# Reading a minibinder's interface with an archaeal Lrp/AsnC regulator

A tryptophan, the only one in the target sequence, sits beside a phenylalanine on a helix of the binding site. The site also takes in a second helix rich in aromatic residues and a strand whose backbone is available for pairing. The target is an archaeal transcriptional regulator of the Lrp/AsnC family, and the binder is an 81-residue miniprotein. All structures and outcomes described here are computed predictions, untested by experiment.

Target sequence: MASLETQGTEQAFNKYYKDKIVTAIVGIETDVNRVEAVARSVVGHSYVEDTFIVTGDFDIILKVRFPEFWTLQEFLVDELSKVPGVRSIKTMMVLTTMKDQGKIMME

Starting binder: MTFEEFKEVFKKYLSKEDLERAKRILEEEDEEEISTSRTHKGMSDEEIRRAYAFQNLTVFLYHMPPKEREEFLKELEEEIQ

Modelled complex:
């Protein structure tokens, strides 16, 4: 009886998270003279779609796409955070994709 | 992953204070705080996992109607010591 109030939240989980591709933009600050080494350590990862060395507040920008949020979290914790030369990581979850790889994605 | 397994991640890493912070961020409609996490060299693995669990929670709740958000947060709070 008491759990009936949570059925809407499980429906939202099923609709928005379960088995949904997760896209994020990841900004990385690196130690001095470590930018290229850090970029090289991540470019080969199958879920890292784009890697850019940039100017500004970050040294590297990634676009990543994972089969679900759990696998993204494992990448961030177990791999990216432990790359020598990474000082900080800003992970920006994509809420809506309007256009990607030159293709308009919204309906 | 099942819905219950999904909830267990939040219960493992988040405190009641974290749930109140999430509620406040969502009420303020601060989309940057909802969608963004930051981690730094020197944080422990546990601290990093907590930051990402928090982000996961706020992004999940963002898509819910306010009544369902409140119900979910109440359920988590009751299940956390």
């Amino acid at each position: 009886m008491a759990s009936l109030e949570t059925q809407g939240t499980e429906q939202a989980f099923n609709k928005y998270y379960k088995d949904k591709i997760v896209t994020a933009i990841v900004g990385i600050e690196t130690d001095v003279n470590r930018v290229e080494a850090v970029a090289r350590s991540v470019v080969g990862h199958s879920y890292v779609e784009d890697t850019f060395i940039v100017t500004g507040d970050f040294d590297i920008i990634l676009k990543v796409r994972f089969p679900e949020f759990w696998t993204l979290q494992e990448f961030l914790v177990d791999e990216l955070s432990k790359v020598p030369g990474v000082r900080s990581i800003k992970t920006m979850m994509v809420l809506t994709t309007m256009k990607d790889q030159g293709k308009i994605m919204m309906e | 992953m099942t819905f219950e397994e999904f909830k267990e991640v939040f219960k493992k890493y988040l405190s009641k204070e974290d749930l109140e912070r999430a509620k406040r961020i969502l009420e303020e409609e601060d989309e940057e705080e909802i969608s963004t996490s930051r981690t730094h060299k020197g944080m422990s693995d546990e601290e990093i996992r907590r930051a990402y669990a928090f982000q996961n929670l706020t992004v999940f709740l963002y898509h819910m109607p306010p009544k369902e958000r409140e119900e979910f947060l109440k359920e988590l709070e009751e299940e956390i010591q």

At the start, binder residues 35 to 41 pair through backbone hydrogen bonds with target residues 87 to 93. The binder's fourth helix lays Tyr52, Asn56 and Phe60 against the two target helices, while its first helix reaches target Phe13 and Trp70 and its fifth lies near the target's N-terminus.

Each variant is built on and compared with the reference, meaning the best design so far. All substitutions are in the binder, as is every residue not marked as the target's.

## Variant 1

With p.Phe6Gln and p.His63Gly, the model finds binding about as likely as for the starting design. Gln6, in the first helix, keeps the phenylalanine's contact with target Phe13 and adds packing and a hydrogen bond with target Tyr17. Position 63 only grazes target Tyr16, before and after. A polar side chain thus seems tolerable beside this aromatic patch.

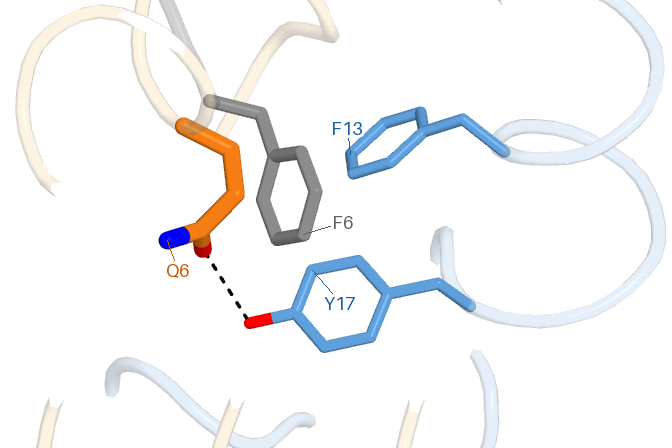
The site of p.Phe6Gln with target Phe13 and Tyr17, showing the old side chain in gray, the new one in orange and target residues in blue. In every panel, a dashed line is a polar contact in that particular model; the discussion ignores those that don't recur across predictions.

## Variant 2

Combining p.Thr39Val with p.Asn56Phe leaves the predicted chance of binding essentially unchanged. Strand position 39 bonds to target Ile89 through its backbone, which valine supplies just as threonine does. Phe56 rests against target Phe69, as the asparagine did, so the larger ring finds no new steady partner.

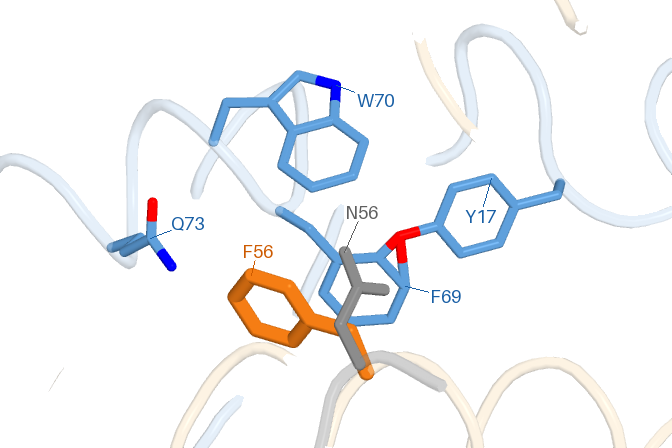
Substitution p.Asn56Phe among target Tyr17, Phe69, Trp70 and Gln73.

## Variant 3

The pair p.Val9Tyr and p.Tyr52Phe is about as likely to bind as the reference, by the model. Val9 touches only target Trp70, whereas Tyr9 also reaches target Phe69 and hydrogen-bonds to target Gln73. Without its hydroxyl, ring 52 leaves target Val77 and gains target Phe69, Leu72 and Met93. Contacts lost around the strand, including the salt bridge from Lys41 to target Asp31, may offset these additions.

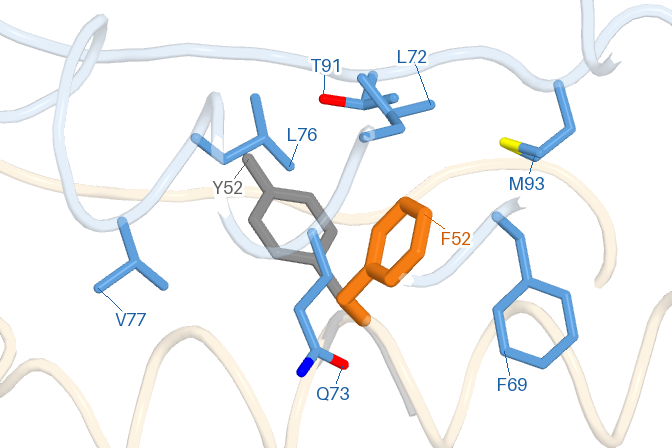
A view of p.Tyr52Phe with target Phe69, Leu72, Gln73, Leu76, Val77 and Met93.

## Variant 4

Introducing p.Tyr52Trp and p.Glu68Ser makes binding less likely in the model. Trp52 keeps target Gln73 and Leu76, loses target Val77 and spreads onto target Phe69, Trp70 and Leu72. Position 68, in the fifth helix, hardly meets the target in either form. The bulky indole may fit awkwardly, or serine may weaken the helix, but the contacts do not settle the cause.

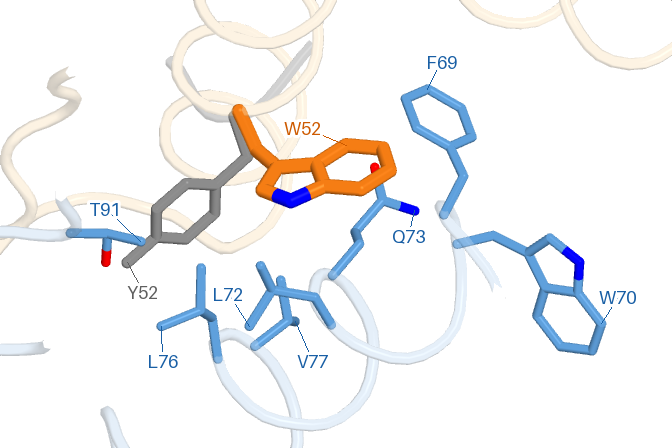
Target Phe69, Trp70, Leu72, Gln73, Leu76 and Val77 around p.Tyr52Trp.

## Variant 5

For p.Phe3Tyr with p.Tyr52Phe, the modelled likelihood of binding stays level. Tyr3 retains packing against target Thr9, Glu10 and Phe13 and adds a hydrogen bond to that threonine. Phe52 again trades target Val77 for target Phe69 and Leu72. This second neutral result suggests that the hydroxyl at position 52 is dispensable on a largely nonpolar surface.

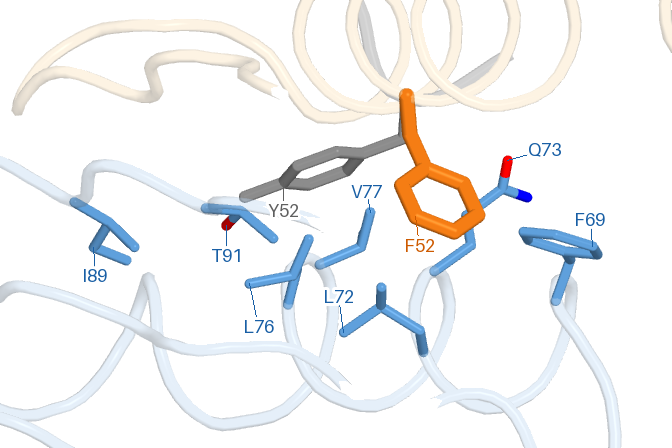
Substitution p.Tyr52Phe beside target Phe69, Leu72, Gln73, Leu76 and Val77.

## Variant 6

Together, p.Val9Tyr and p.Lys41Arg make predicted binding neither more nor less likely. Tyr9 moves off target Trp70 to target Phe69 and Gln73. In the loop after the strand, Arg41 preserves the lysine's salt bridge to target Asp31 and its contacts with target Arg87, adding a hydrogen bond to the backbone of target Val86. Meanwhile, Arg49 loses its salt bridge to target Asp78.

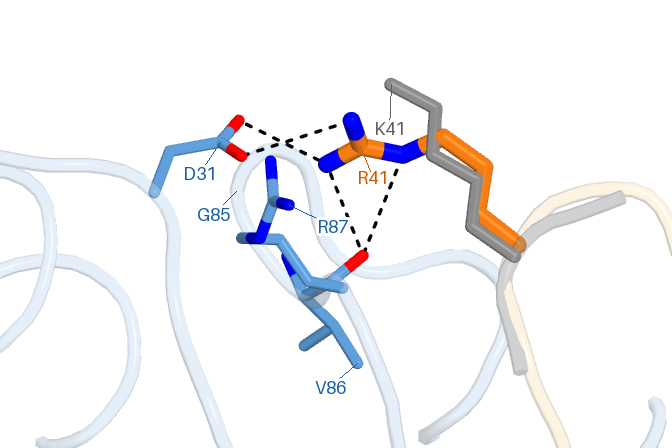
The site of p.Lys41Arg with target Asp31, Gly85, Val86 and Arg87.

## Variant 7

The substitutions p.Ser35Val and p.Glu71Pro bring no real change in the computed chance of binding. Val35 keeps the backbone bond to target Met93 and the contact with target Leu95, and now also leans on the methionine. Pro71 gives up most of the glutamate's contact with target Glu5. Proline often disrupts helices, yet this pair shows no net cost.

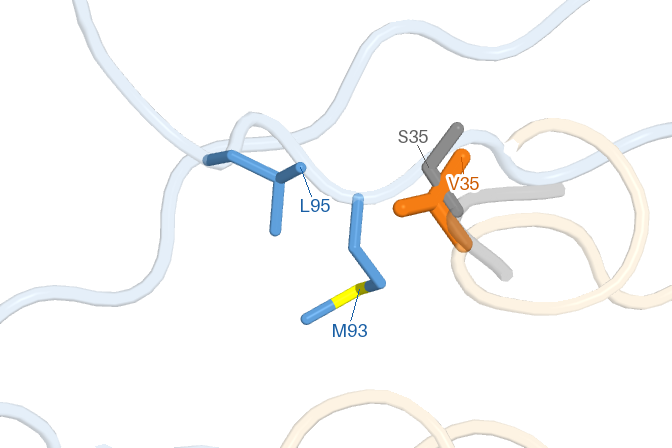
Target Met93 and Leu95 next to p.Ser35Val.

## Variant 8

A binder carrying p.Phe3Met and p.Phe6His is, by the model, about as likely to bind as the reference. Met3 covers target Thr9, Glu10 and Phe13 just as the ring did, and His6 touches target Tyr17 as well as target Phe13. These two positions appear to accept several ways of covering the same surface.

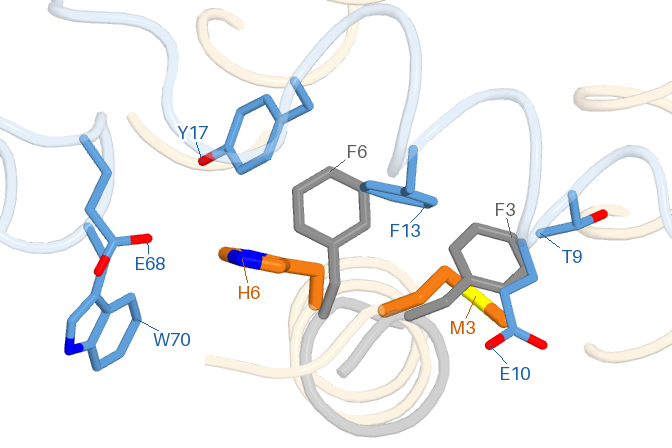
Substitutions p.Phe3Met and p.Phe6His with target Thr9, Glu10, Phe13 and Tyr17.

## Variant 9

Pairing p.Ser35Thr with p.Arg38Glu leaves the predicted prospect of binding where it was. Thr35 reproduces the serine's contacts with target Met93 and Leu95. Glu38 removes a positive charge from beside target Lys90 but scarcely reaches that lysine, so any relief of repulsion may be balanced by lost packing.

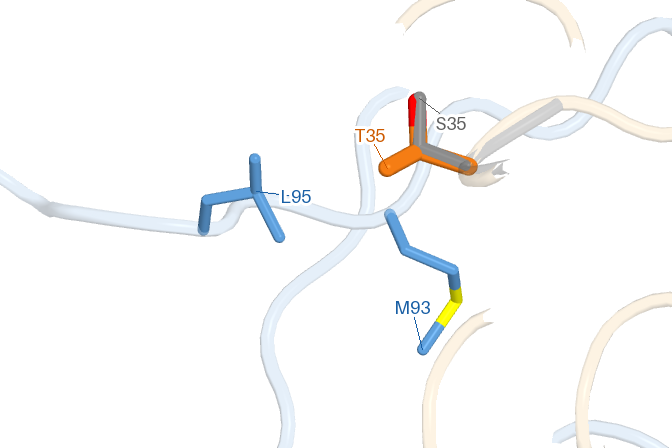
A view of p.Ser35Thr with target Met93 and Leu95.

## Variant 10

With p.Thr36Val and p.Glu68Asp, the design is less likely to bind, by the model. Val36 stays on target Lys90 and adds target Met92, while Asp68, like the glutamate, only brushes target Thr9. Elsewhere, Glu32 loses its salt bridge to target Lys90 and Met64 leaves target Ala12. Aspartate, like serine, favors helices less than glutamate does, which could link this result to variant 4, though neither isolates position 68.

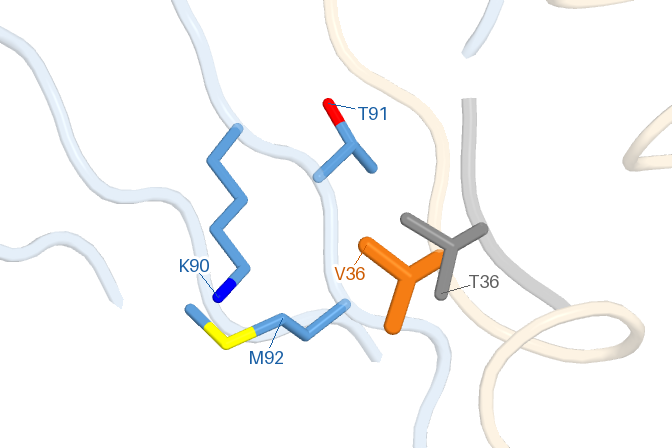
Substitution p.Thr36Val opposite target Lys90, Thr91 and Met92.

## Variant 11

The combination of p.Ser35Ala and p.Phe60Tyr is more likely to bind, by the model, and replaces the starting design as the reference. Ala35 keeps the serine's contacts and adds packing against target Met93, a suitable neighbor for a methyl group. Tyr60 still lies against target Phe13 and Tyr17, but a hydrogen bond to the backbone of target Phe13 replaces the one from its own backbone to target Tyr17.

Met64 and Glu68 now engage target Tyr16, while the salt bridges from Glu32 and Lys41 disappear. The new hydroxyl plausibly anchors the ring, but either substitution could account for the gain.

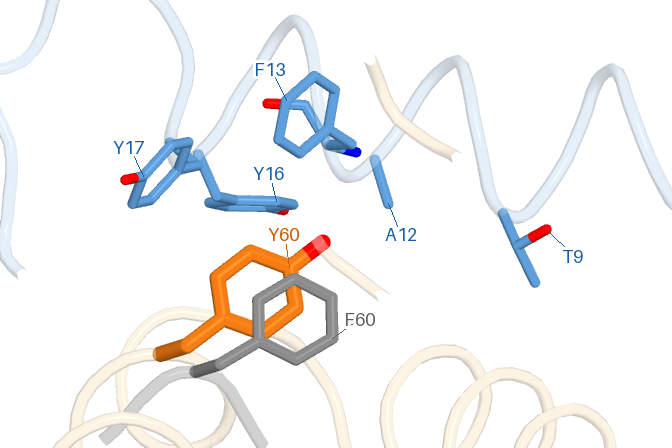
The site of p.Phe60Tyr with target Thr9, Ala12, Phe13, Tyr16 and Tyr17.

## Variant 12

Adding p.Val9Phe and p.Ala35Val to the new reference lowers the modelled likelihood of binding. Phe9 exchanges target Trp70 for target Phe69 and Gln73. Val35 holds the backbone bond to target Met93 but no longer packs against it, and Tyr60 loses its hydrogen bond. Valine was tolerated in place of serine in variant 7, so it may simply lack an advantage that alanine offers, unless Phe9 is responsible.

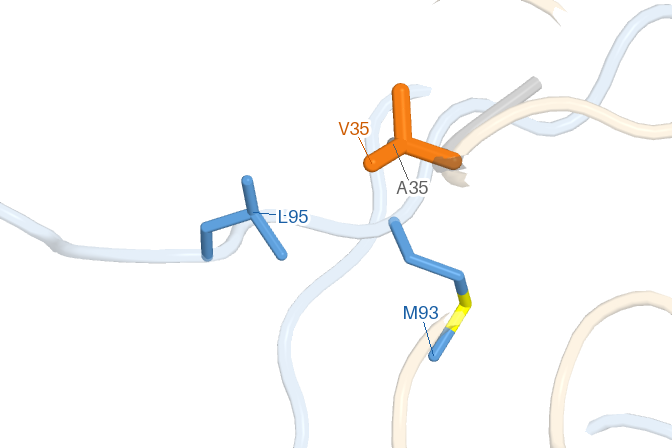
Substitution p.Ala35Val beside target Met93 and Leu95.

## Variant 13

After p.Thr39Val and p.Asn56Glu, the model considers binding about equally likely. The backbone bond to target Ile89 again survives valine. Glu56 remains against target Phe69 and gains a hydrogen bond to target Gln73, while Val9 and Ile48 lose touch with target Trp70 and Val77, respectively. Position 56 seems to tolerate quite different chemistries.

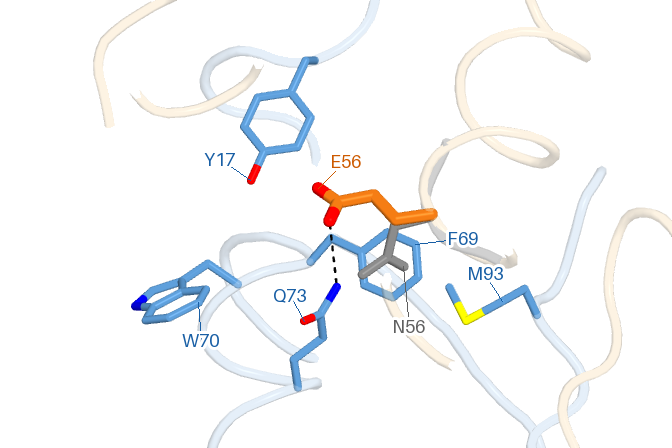
Target Tyr17, Phe69, Trp70, Gln73 and Met93 around p.Asn56Glu.

## Variant 14

Bringing together p.Phe3Tyr and p.Arg38Glu has no clear effect on the predicted chance of binding. Tyr3 again adds a hydrogen bond to target Thr9, and this time Glu38 turns the like-charge pairing with target Lys90 into a salt bridge. Both look attractive, but polar groups must give up water to pair, which may explain the lack of benefit.

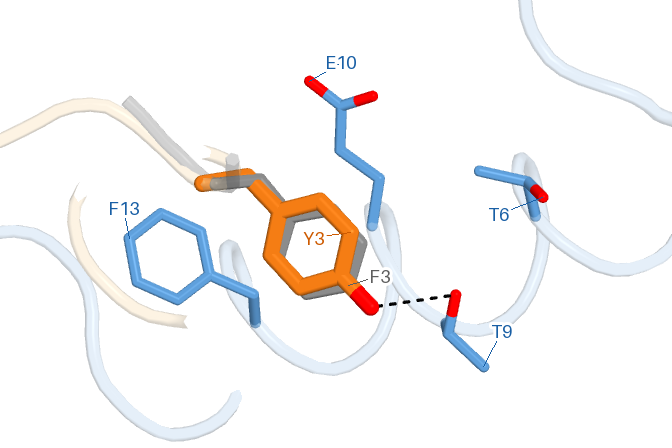
A view of p.Phe3Tyr with target Thr6, Thr9, Glu10 and Phe13.

## Variant 15

With p.Ala35Ser and p.Tyr52Asn, binding becomes less likely according to the model. Returning to serine removes the packing against target Met93. Asn52 reaches only target Gln73, abandoning target Leu76 and Val77, and Arg49 loses its salt bridge to target Asp78. A short amide is probably a poor cover for this nonpolar patch, although the reversion at position 35 may contribute too.

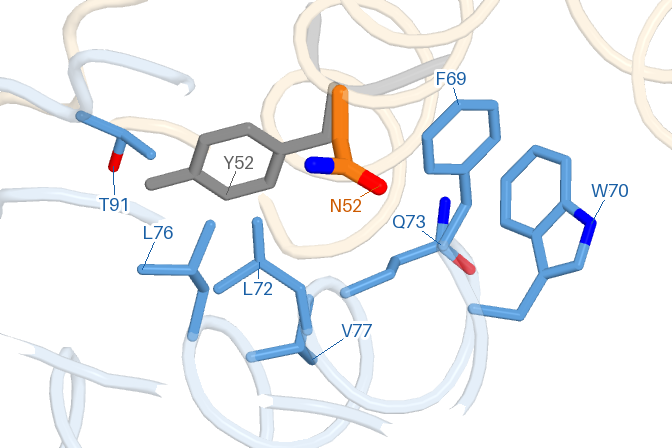
Substitution p.Tyr52Asn facing target Phe69, Leu72, Gln73, Leu76 and Val77.

## Variant 16

The model rates the variant with p.Lys41Thr and p.Glu68Leu less likely to bind than the reference. Thr41 preserves both the backbone bond and the packing with target Arg87. Leu68 touches target Ala12 but cannot make the glutamate's hydrogen bond to target Tyr16. Met64 also leaves that tyrosine, and Tyr60 loses its bond to target Phe13, so a disturbance along this target helix is a plausible cause.

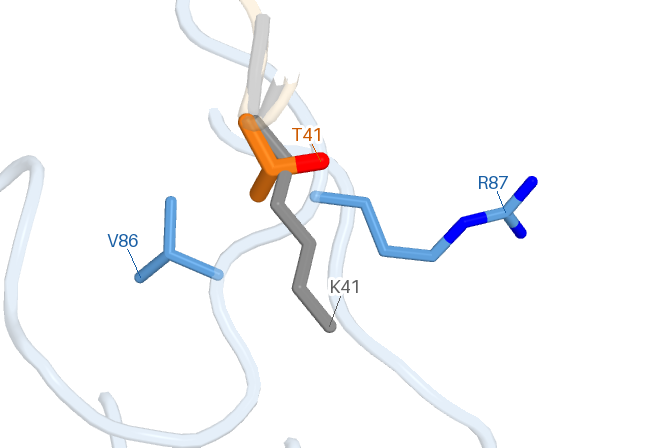
The site of p.Lys41Thr with target Val86 and Arg87.

## Variant 17

Making p.Ala35Leu and p.His40Glu reduces the computed likelihood of binding. Despite its size, Leu35 loses the alanine's packing against target Met93, though the backbone bond persists. Glu40 only skims target Ser88, where the histidine rested. Two salt bridges return, from Glu32 and Lys41, but apparently do not make up for the losses, which again include the Tyr60 hydrogen bond.

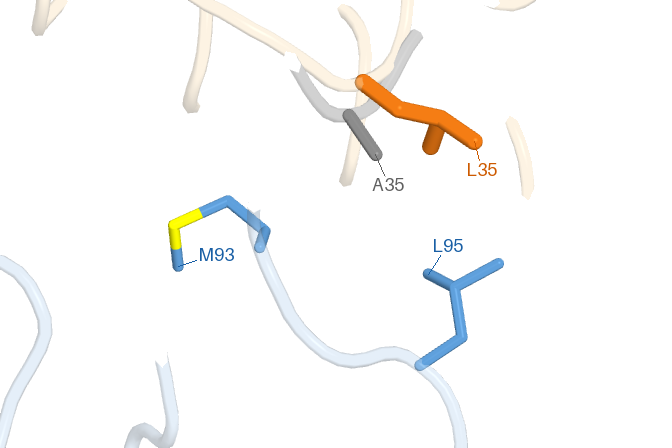
Target Met93 and Leu95 alongside p.Ala35Leu.

## Variant 18

With p.Ser37Ala and p.Met64Ala, the design is more likely to bind, by the model, and becomes the reference. Ala37 keeps the backbone bond to target Thr91, while Ala64, in a loop, gives up the methionine's contact with target Tyr16. Asn56 gains packing and a hydrogen bond with target Tyr17, and Glu68 shifts from target Tyr16 to target Ala12. The substituted residues' own contacts do not explain the gain; smaller side chains may let their neighbors settle better.

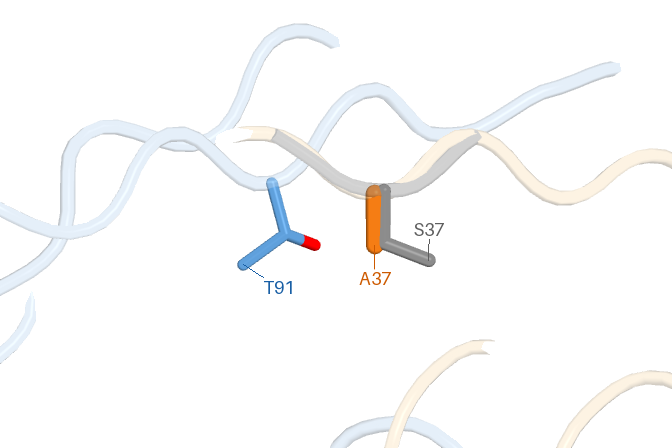
Substitution p.Ser37Ala across from target Thr91.

## What this target wants from a binder

The best design is variant 18, which carries p.Ser35Ala, p.Ser37Ala, p.Phe60Tyr and p.Met64Ala. By the model, it is far more likely to bind than the starting design, and its interface is predicted with confidence.

Final binder: MTFEEFKEVFKKYLSKEDLERAKRILEEEDEEEIATARTHKGMSDEEIRRAYAFQNLTVYLYHAPPKEREEFLKELEEEIQ

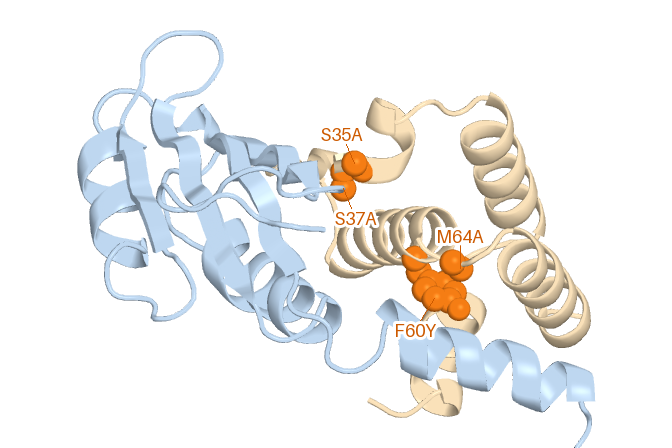
The whole final complex, with the target in pale blue, the binder in pale orange and side chains that differ from the start as orange spheres.

The predictions favor a binder whose backbone at positions 35, 37, 39 and 41 pairs with target Met93, Thr91, Ile89 and Arg87, with alanine at 35 and 37. On the fourth helix, they favor tyrosine or phenylalanine at 52, over target Gln73 and Leu76, and tyrosine at 60, covering target Phe13 and Tyr17 while bonding to the target backbone. Alanine also suits loop position 64. In the final design, Asp45 and Arg49 add salt bridges to target Lys82 and Asp78, and Met1 covers target Trp70, though none of these positions is varied.

Positions 3, 6, 38, 39 and 56 appear permissive, and an extra hydrogen bond or salt bridge there is no guarantee of a better prediction. The predictions argue against tryptophan or asparagine at 52, against replacing Ala35 or Glu68, and against changes that cost Tyr60 its hydrogen bond. Because every substitution comes with a partner, each of these preferences is an inference from pairs.